# Substitutions in a minibinder against thioredoxin peroxidase

The target is thioredoxin peroxidase from Bacteroidota.

Target sequence: MSLLLQKAPKFTAPALVNGEIVQNFSLEQYLGKQYVVLFFYPKDFSGVCPTEMWALEESLSAFAEKEAAVVACSTDTEEVHQAWVNTPRDKNGIEGVTFPIIADTAKTIASNFGVLAGYGDLDDEGNATFVGAPIALRGTYIINKEGTVMHESHNFFTIARNIPSVLRELDALRNFEVNGEICLANWKAEMAV

Starting binder sequence: KTYEETIEAFRNAKTEEELRDVLDERDKDYPYNLSDEEYKKYYEQFKKKYVDSFVKRFLELQQ

Predicted structure:
Amino acid sequence: MSLLLQKAPKFTAPALVNGEIVQNFSLEQYLGKQYVVLFFYPKDFSGVCPTEMWALEESLSAFAEKEAAVVACSTDTEEVHQAWVNTPRDKNGIEGVTFPIIADTAKTIASNFGVLAGYGDLDDEGNATFVGAPIALRGTYIINKEGTVMHESHNFFTIARNIPSVLRELDALRNFEVNGEICLANWKAEMAV
Amino acid sequence: KTYEETIEAFRNAKTEEELRDVLDERDKDYPYNLSDEEYKKYYEQFKKKYVDSFVKRFLELQQ
């Protein structure tokens, strides 16, 4: 079910923030101050995910210029996130990544955002079971300063995201919210000049 | 099941997929509702005996 025009689901969870584990991370710190670009990804220590994490880090100044924080989330634990940040890039690590990485170990964040690839179920005897993969799809959410989801996308596991496209969607949203202007098809920020 | 058995399974994993499977199985034992003192103890055990062993094998499999 789409979250567009709804408040982002609330949560508190452990996160890795600039190399250090924070136990009670939430998005509340951004309300009234910044846009949030929330980036779900499937797994730490995988082949595709590190390329997105590096692209996000390389683009952090561009997001900051647009008053946006970048926050990532997967179902791996916070100590696995920490190990991944301490692993060199040429070994598929993400050493140098500074933005927060949420540990959705209970899978409830991915589930409430609608990006968990599998789902919980019951067997014929009423016992809890799980169908499919207990990891997140490549979900992207742009949350405005009021905490409302204004853009969402889901990519299949093999389709890494194009960070310039995310920045373009953020620019288009900001152009509307700041300038009151609707962005036409193929609009780019430089065209507004 | 035990940390020692898990560490040995990490050492014996032949592929990154097998290594991730061992990690994913162990993460089912993630402890909720710990006091701050209990969490620090868990964290030190996890990092020294468990996660460091995983990373060592991950790096070996990429050579």
């Amino acid at each position: 079910m789409s979250l567009l025009l709804q408040k982002a689901p609330k949560f508190t969870a452990p996160a890795l923030v600039n190399g250090e584990i924070v136990q009670n991370f939430s998005l509340e710190q951004y309300l009234g101050k910044q846009y949030v670009v929330l980036f779900f990804y499937p797994k730490d220590f995988s082949g595709v995910c590190p390329t997105e994490m590096w692209a996000l880090e390389e683009s952090l100044s561009a997001f900051a210029e647009k008053e946006a924080a970048v926050v990532a989330c997967s179902t791996d634990t916070e100590e696995v996130h920490q190990a991944w940040v301490n692993t060199p890039r040429d070994k598929n690590g993400i050493e140098g990544v500074t933005f927060p990485i949420i540990a959705d170990t209970a899978k409830t964040i991915a589930s409430n955002f609608g990006v968990l690839a599998g789902y919980g179920d019951l067997d014929d005897e009423g016992n809890a079971t799980f169908v499919g993969a207990p990891i997140a799809l490549r979900g992207t959410y742009i949350i405005n300063k009021e905490g409302t989801v204004m853009h969402e996308s889901h990519n299949f596991f093999t389709i890494a995201r194009n960070i310039p496209s995310v920045l373009r969607e953020l620019d288009a949203l900001r152009n509307f919210e700041v300038n009151g202007e609707i962005c036409l098809a193929n609009w780019k920020a430089e065209m507004a000049v | 099941k035990t940390y020692e058995e898990t560490i040995e399974a990490f050492r014996n994993a032949k592929t990154e997929e097998e290594l991730r499977d061992v990690l994913d199985e162990r993460d089912k034992d993630y402890p909720y509702n710990l006091s701050d003192e209990e969490y620090k103890k868990y964290y030190e055990q996890f990092k020294k005996k468990y996660v460091d062993s995983f990373v060592k094998r991950f790096l070996e499999l990429q050579q």

All structures and binding effects described here are computed predictions, not measurements.

## Polar contacts around target Asp76, Glu78 and Thr105

Trial 1 introduces Asp24Ile in helix 2 of the binder, where the aspartate forms a salt bridge with target Lys43 and lies near the like-charged target Asp76. The variant is a far poorer predicted binder than the starting design, which remains the current lead. No reliable bound arrangement emerges. Isoleucine removes a possible repulsion, but it also removes the salt bridge and probably sits poorly between charged side chains.

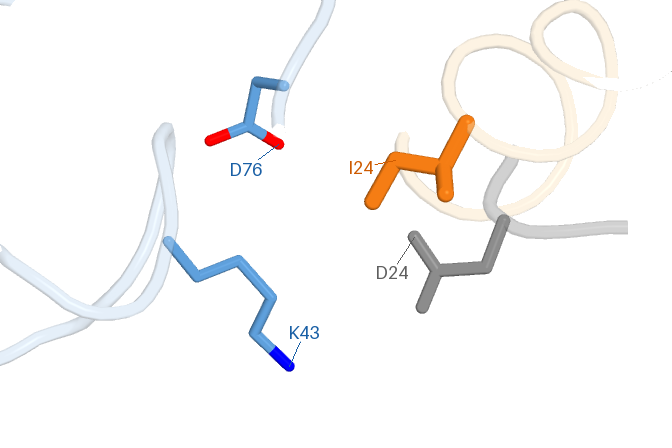
Asp24Ile is shown with target Lys43 and Asp76, with the old side chain gray, the new one orange and target residues blue. Only one of the repeated predictions is pictured each time, with dashes for its possible hydrogen bonds; a bond that most other predictions lack is treated as absent in the text.

Trial 2 pairs Tyr39Phe with Phe58Leu, both in helix 3. Tyr39 rests against target Gln23 and hydrogen-bonds to it and to target Glu78, while Phe58 contacts target Phe45. The modelled interaction gets much weaker, and the binder's placement becomes uncertain. Losing either the tyrosine hydroxyl or the aromatic ring at position 58 could be responsible.

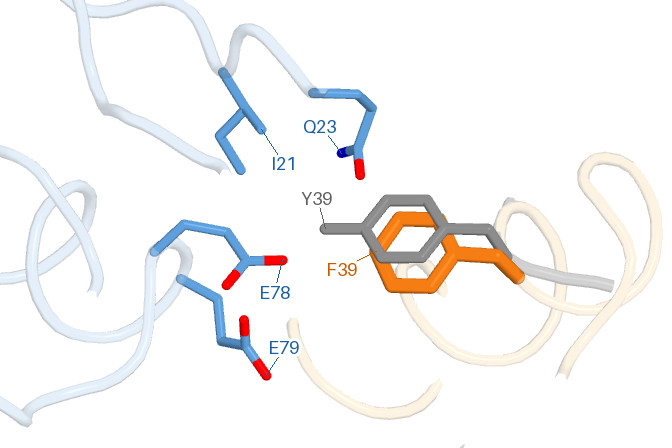
Tyr39Phe is superimposed on the earlier design's pose, beside target Ile21, Gln23, Glu78 and Glu79.

Trial 3 makes Tyr32Thr in the binder's loop. The tyrosine hydrogen-bonds to target Thr105 and to the backbone of target Ala106, a residue it also leans against. The substitution is predicted to be severely damaging and leaves no well-defined complex. Threonine keeps a hydroxyl but is probably too short to reach the same partners.

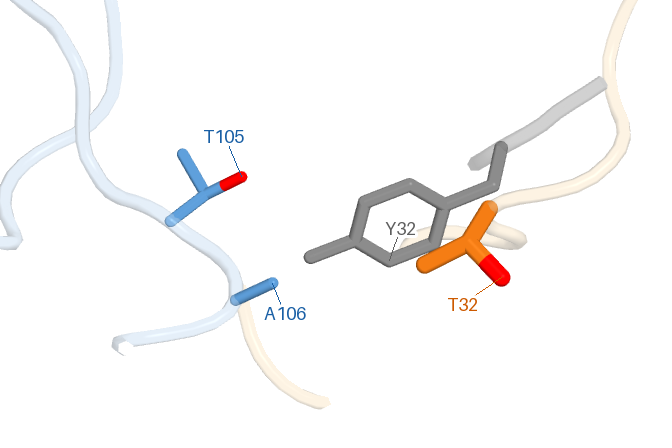
Tyr32Thr is superimposed on the earlier design's pose, beside target Thr105 and Ala106.

Trial 4 tests Tyr30Arg in the same loop. Tyr30 lies against target Thr77, Glu78 and Thr105 and hydrogen-bonds to the glutamate. By the model, this variant is less likely to bind. Its placement is too uncertain to show what the arginine touches, so the cause stays open.

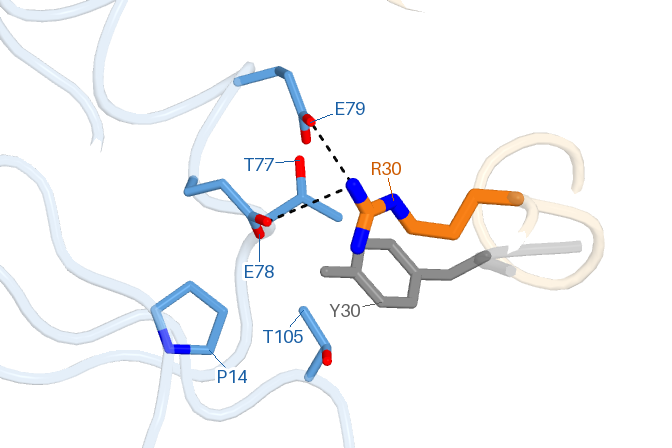
Tyr30Arg is shown with target Pro14, Thr77, Glu78, Glu79 and Thr105.

Trial 5 makes Asp27Asn in helix 2, where the aspartate sits close to target Asp76. The variant is a better predicted binder and becomes the current lead. Asn27 rests against target Thr77, although binder Gln62 loses contact with target Lys91. The likely benefit is that a neutral amide of similar size relieves the repulsion between carboxylates.

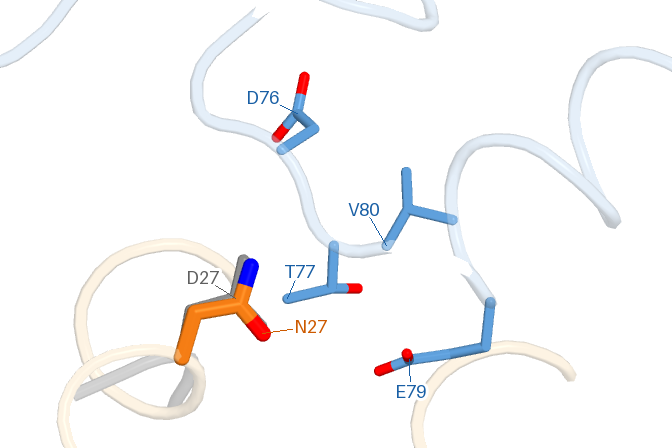
Asp27Asn is shown with target Asp76, Thr77, Glu79 and Val80.

## The target's Phe45 and Lys91 patch and the polar surface

Trial 6 introduces Phe58Trp in helix 3, at a contact with target Phe45. This design is predicted to bind more tightly, and the substitution is carried forward. Trp58 keeps that contact and adds a hydrogen bond to the backbone of target Lys91, while binder Gln62 regains its contact with that lysine and hydrogen-bonds to target Asn92. The indole probably suits this site because it combines an aromatic face with an NH donor that phenylalanine lacks.

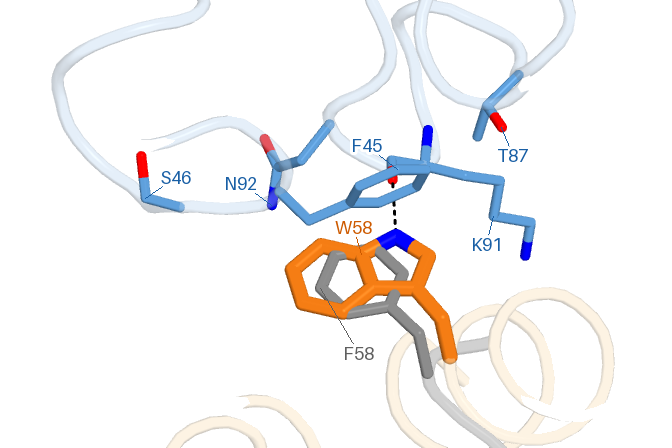
Phe58Trp is shown with target Phe45, Ser46, Thr87, Lys91 and Asn92.

Trial 7 combines Tyr32Asn in the loop with Tyr39Trp in helix 3. Tyr32 hydrogen-bonds to target Thr105 and Ala106, and Tyr39 to target Gln23 and Glu78. The pair is predicted to be highly damaging, and the model cannot place the binder with confidence. Asparagine may be too short, or tryptophan too bulky, to preserve those bonds, but their effects cannot be separated.

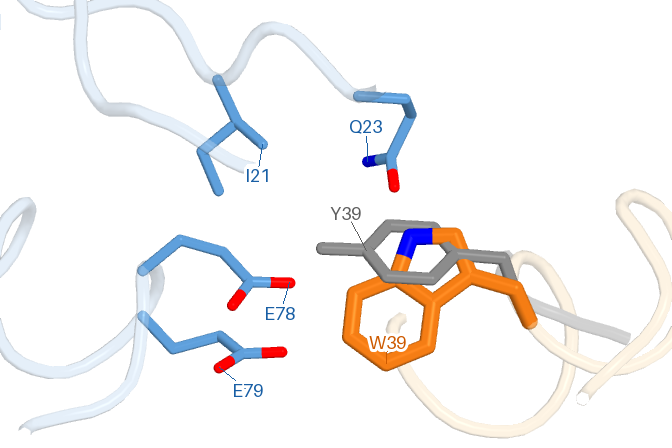
Tyr39Trp is superimposed on the earlier design's pose, beside target Ile21, Gln23, Glu78 and Glu79.

Trial 8 makes Arg20His in helix 2 and Tyr30His in the loop. Arg20 forms a salt bridge with target Asp76 near the like-charged target Lys43, and Tyr30 contacts target Thr77, Glu78 and Thr105. The result is a poorer predicted binder than the current lead. His20 touches target Lys43 and Phe45 and hydrogen-bonds to the backbone of target Asp44 and Phe45. His30 keeps the hydrogen bond to target Glu78 but no longer packs against it. The missing salt bridge may explain the decline, as may binder Tyr32 losing its hydrogen bonds to the target backbone.

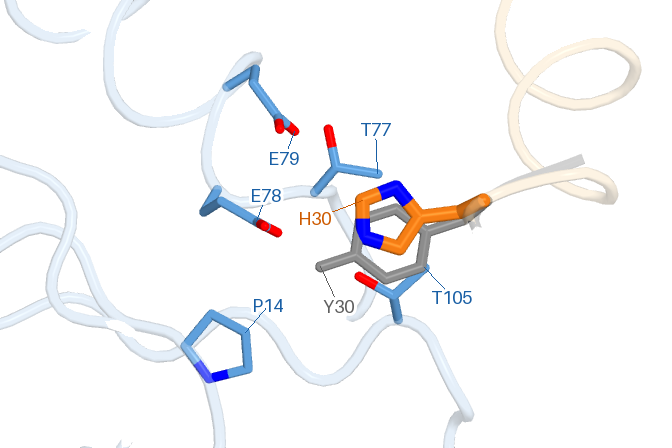
Tyr30His is shown with target Pro14, Thr77, Glu78, Glu79 and Thr105.

Trial 9 tests Leu59Ala in helix 3, where the leucine lies against target Lys91. The modelled interaction gets weaker. Alanine scarcely reaches the lysine, and binder Tyr32 loses its hydrogen bond to the backbone of target Thr105. Leucine's length is probably needed to cover the aliphatic part of the lysine.

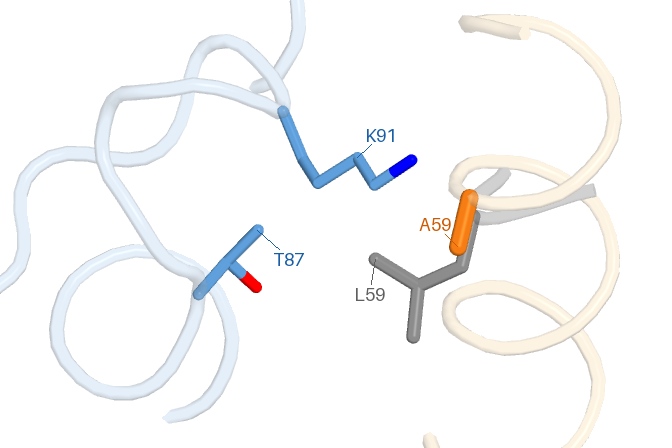
Leu59Ala is shown with target Thr87 and Lys91.

Trial 10 applies Tyr30Arg to the current lead, which now carries Asn27 and Trp58. The loop tyrosine still contacts target Thr77, Glu78 and Thr105. The variant is predicted to bind much more weakly. Arg30 forms a salt bridge with target Glu78 and touches target Thr105, but binder Tyr32 loses its hydrogen bond to target Ala106 and binder Tyr42 leaves target Glu79. In this setting, the new charge pair apparently cannot offset the lost contacts.

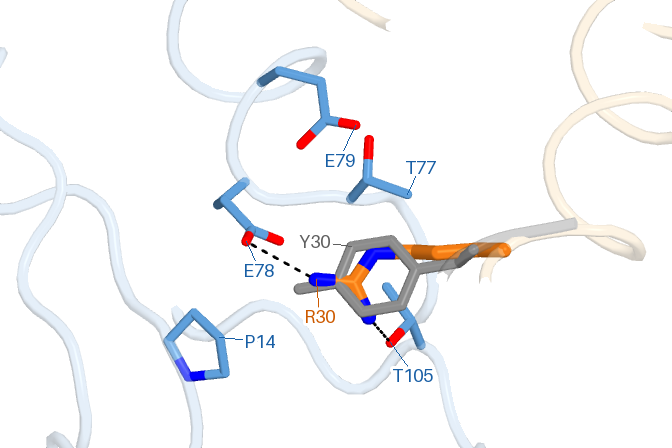
Tyr30Arg is shown with target Pro14, Thr77, Glu78, Glu79 and Thr105.

Trial 11 introduces Arg26Met at a helix 2 position with no persistent target contact. By the model, the variant is far less likely to bind. Methionine makes no persistent contact either, yet binder Tyr30 stops packing against target Glu78, and binder Tyr32 loses hydrogen bonds to target Thr105 and Ala106. The effect appears indirect, perhaps acting through the position of the loop.

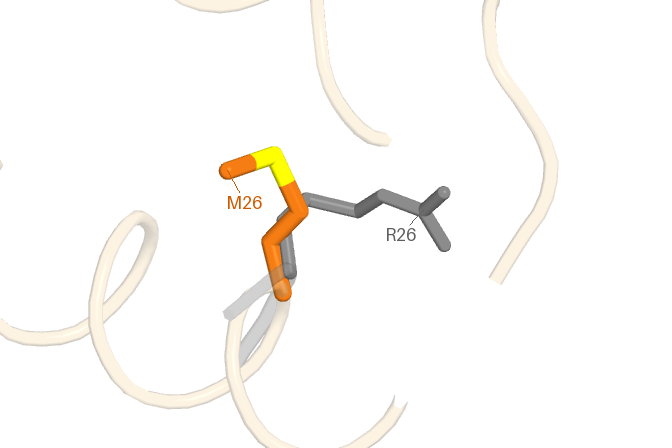
Arg26Met is shown, with no target residue near enough to be drawn.

Trial 12 makes Arg20Thr in helix 2, replacing the salt-bridge partner of target Asp76. The design is a much poorer predicted binder and has no dependable bound arrangement. Together with the histidine variant, this suggests that position 20 benefits from a long, positive side chain despite the nearby target Lys43.

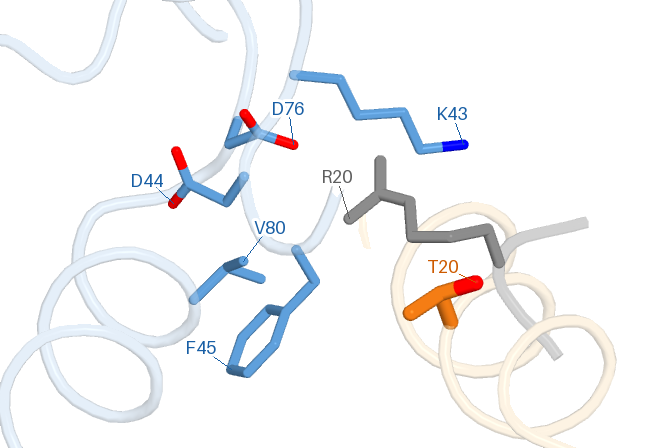
Arg20Thr is shown with target Lys43, Asp44, Phe45, Asp76 and Val80.

Trial 13 tests Gln62Arg near the end of helix 3, where the glutamine touches target Lys91 and hydrogen-bonds to target Asn92. The substitution is predicted to be strongly damaging, and the complex becomes ill defined. Arginine may repel the lysine while also giving up the amide's hydrogen bond.

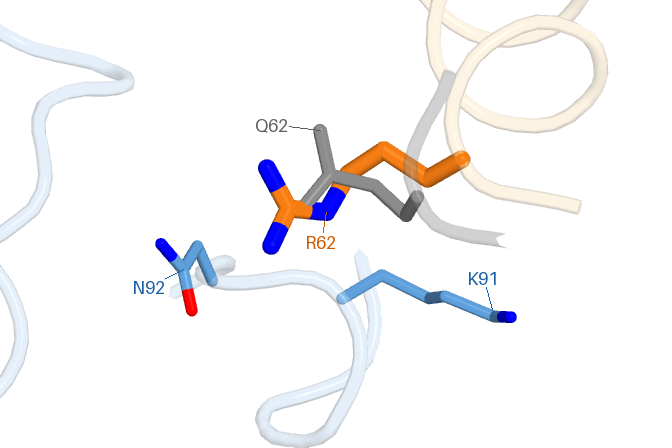
Gln62Arg is shown with target Lys91 and Asn92.

## The binder's loop and helices around target Gln23, Glu78 and Glu79

Trial 14 pairs Tyr30Phe in the loop with Phe54Tyr in helix 3. Tyr30 hydrogen-bonds to target Glu78 alongside its packing contacts, and Phe54 rests on target Phe45. The modelled interaction gets far weaker, with no trustworthy placement of the binder. A hydroxyl is removed from a polar site and another is added at a nonpolar contact, and either change could be costly.

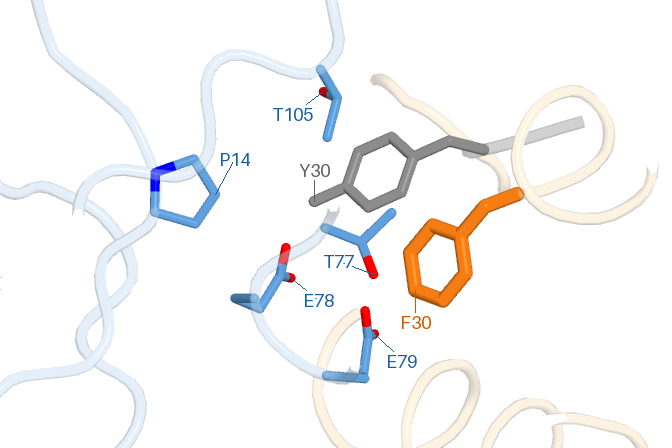
Tyr30Phe is superimposed on the earlier design's pose, beside target Pro14, Thr77, Glu78, Glu79 and Thr105.

Trial 15 introduces Tyr39Gly in helix 3, where the tyrosine hydrogen-bonds to target Gln23 and Glu78. The variant is predicted to bind more weakly. Glycine makes no lasting contact, and the binder shifts: its Asn27 and Tyr30 leave target Thr77, and Asn27 instead hydrogen-bonds to target Asp76 and Lys107. The tyrosine therefore seems to help hold the binder in register.

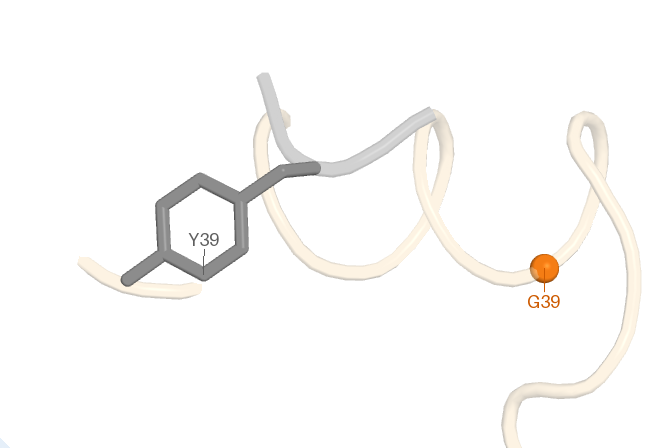
Tyr39Gly is shown with the old binder superimposed on the new pose and no target residue near enough to be drawn.

Trial 16 combines Tyr30Arg in the loop with Lys47Gly in helix 3. Tyr30 contacts target Thr77, Glu78 and Thr105, whereas Lys47 has no persistent target partner. The combination is predicted to be advantageous and becomes the current lead. Arg30 rests on target Thr77 and forms salt bridges with target Glu78 and Glu79. Binder Arg20, Asp36 and Tyr39 gain packing against target Lys43, Gln23 and Ile21, respectively, while binder Asn27 leaves target Thr77 and binder Tyr32 loses its hydrogen bonds to target Thr105.

Tyr30Arg alone is predicted to be very damaging on the same parent in trial 10, so Lys47Gly makes the difference when Arg30 is present. Removing the lysine may give the arginine room, or less charge competition, near target Glu79. The effect of Lys47Gly by itself is untested.

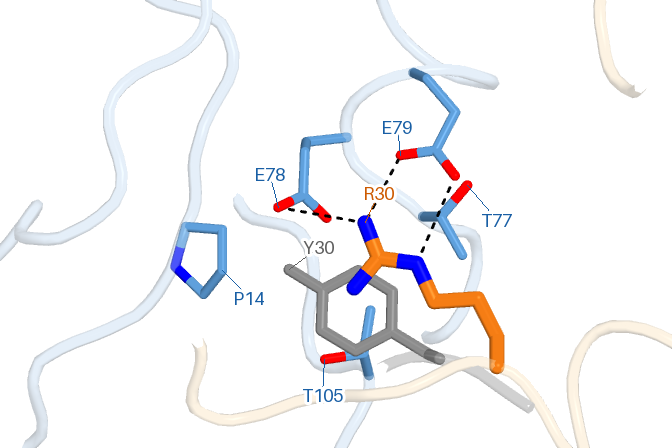
Tyr30Arg is shown with target Pro14, Thr77, Glu78, Glu79 and Thr105.

Trial 17 applies Arg26Met to the current lead, in which this helix 2 arginine still has no persistent target contact. The variant is more likely to bind, by the model, and the substitution is kept. Met26 likewise has no regular partner. Binder Asp36 gains a hydrogen bond to the backbone of target Gln23, and binder Tyr43 bonds to target Gln82. Meanwhile, target Lys43 loses its packing with binder Arg20 and its salt bridge with binder Asp24, and binder Tyr32 leaves target Ala106. These contacts do not clearly explain the reversal from trial 11. One possibility is that a positive charge at position 26 becomes unfavorable once position 30 also carries one.

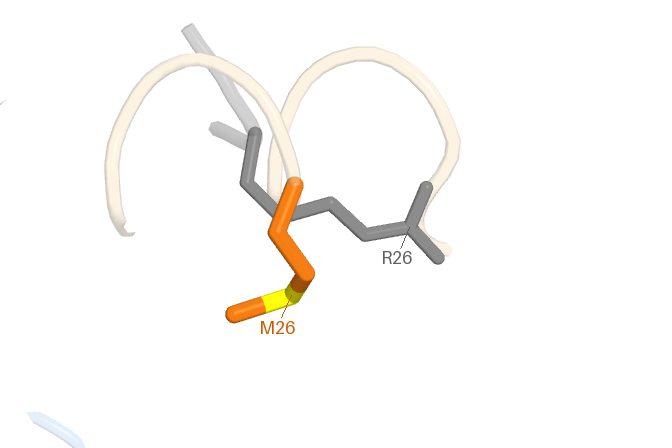
Arg26Met is shown, with no target residue near enough to be drawn.

## The interface as a whole

The best design overall comes from trial 17 and carries Arg26Met, Asp27Asn, Tyr30Arg, Lys47Gly and Phe58Trp. It is a far better predicted binder than the starting design, and its interface is modelled with confidence.

Final binder sequence: KTYEETIEAFRNAKTEEELRDVLDEMNKDRPYNLSDEEYKKYYEQFGKKYVDSFVKRWLELQQ

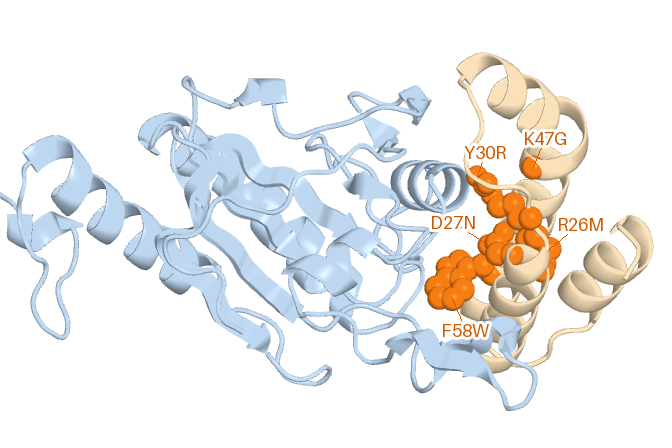
The whole final complex is shown with the target pale blue, the binder pale orange and the side chains that differ from the start as orange spheres.

Around target Phe45, Lys91 and Asn92, the predictions favor large, uncharged side chains on helix 3. Binder Phe54 and Trp58 pack against the phenylalanine, and the tryptophan also hydrogen-bonds to the target backbone. Binder Leu59 and Gln62 lie against the lysine, with the glutamine bonding to the asparagine. Alanine at position 59 and arginine at position 62 are disfavored.

Along the target's acidic stretch of Asp76, Glu78 and Glu79, the predictions favor arginine at binder position 20 and a neutral amide in place of a carboxylate at position 27. Arginine at position 30 is favored only alongside Gly47, and methionine at position 26 only once that pair is present. Outside that context, both are best avoided.

The predictions also favor keeping tyrosine at binder position 32, against target Thr105, and at position 39, among target Ile21, Gln23, Glu78 and Glu79. Every variant that replaces either is a poorer predicted binder, although only Tyr32Thr and Tyr39Gly are tested alone. Binder Leu23, Asp36, Tyr43 and Val51 also contact the target but are never varied. At position 24, beside target Lys43 and Asp76, the predictions favor the original aspartate over hydrophobic isoleucine.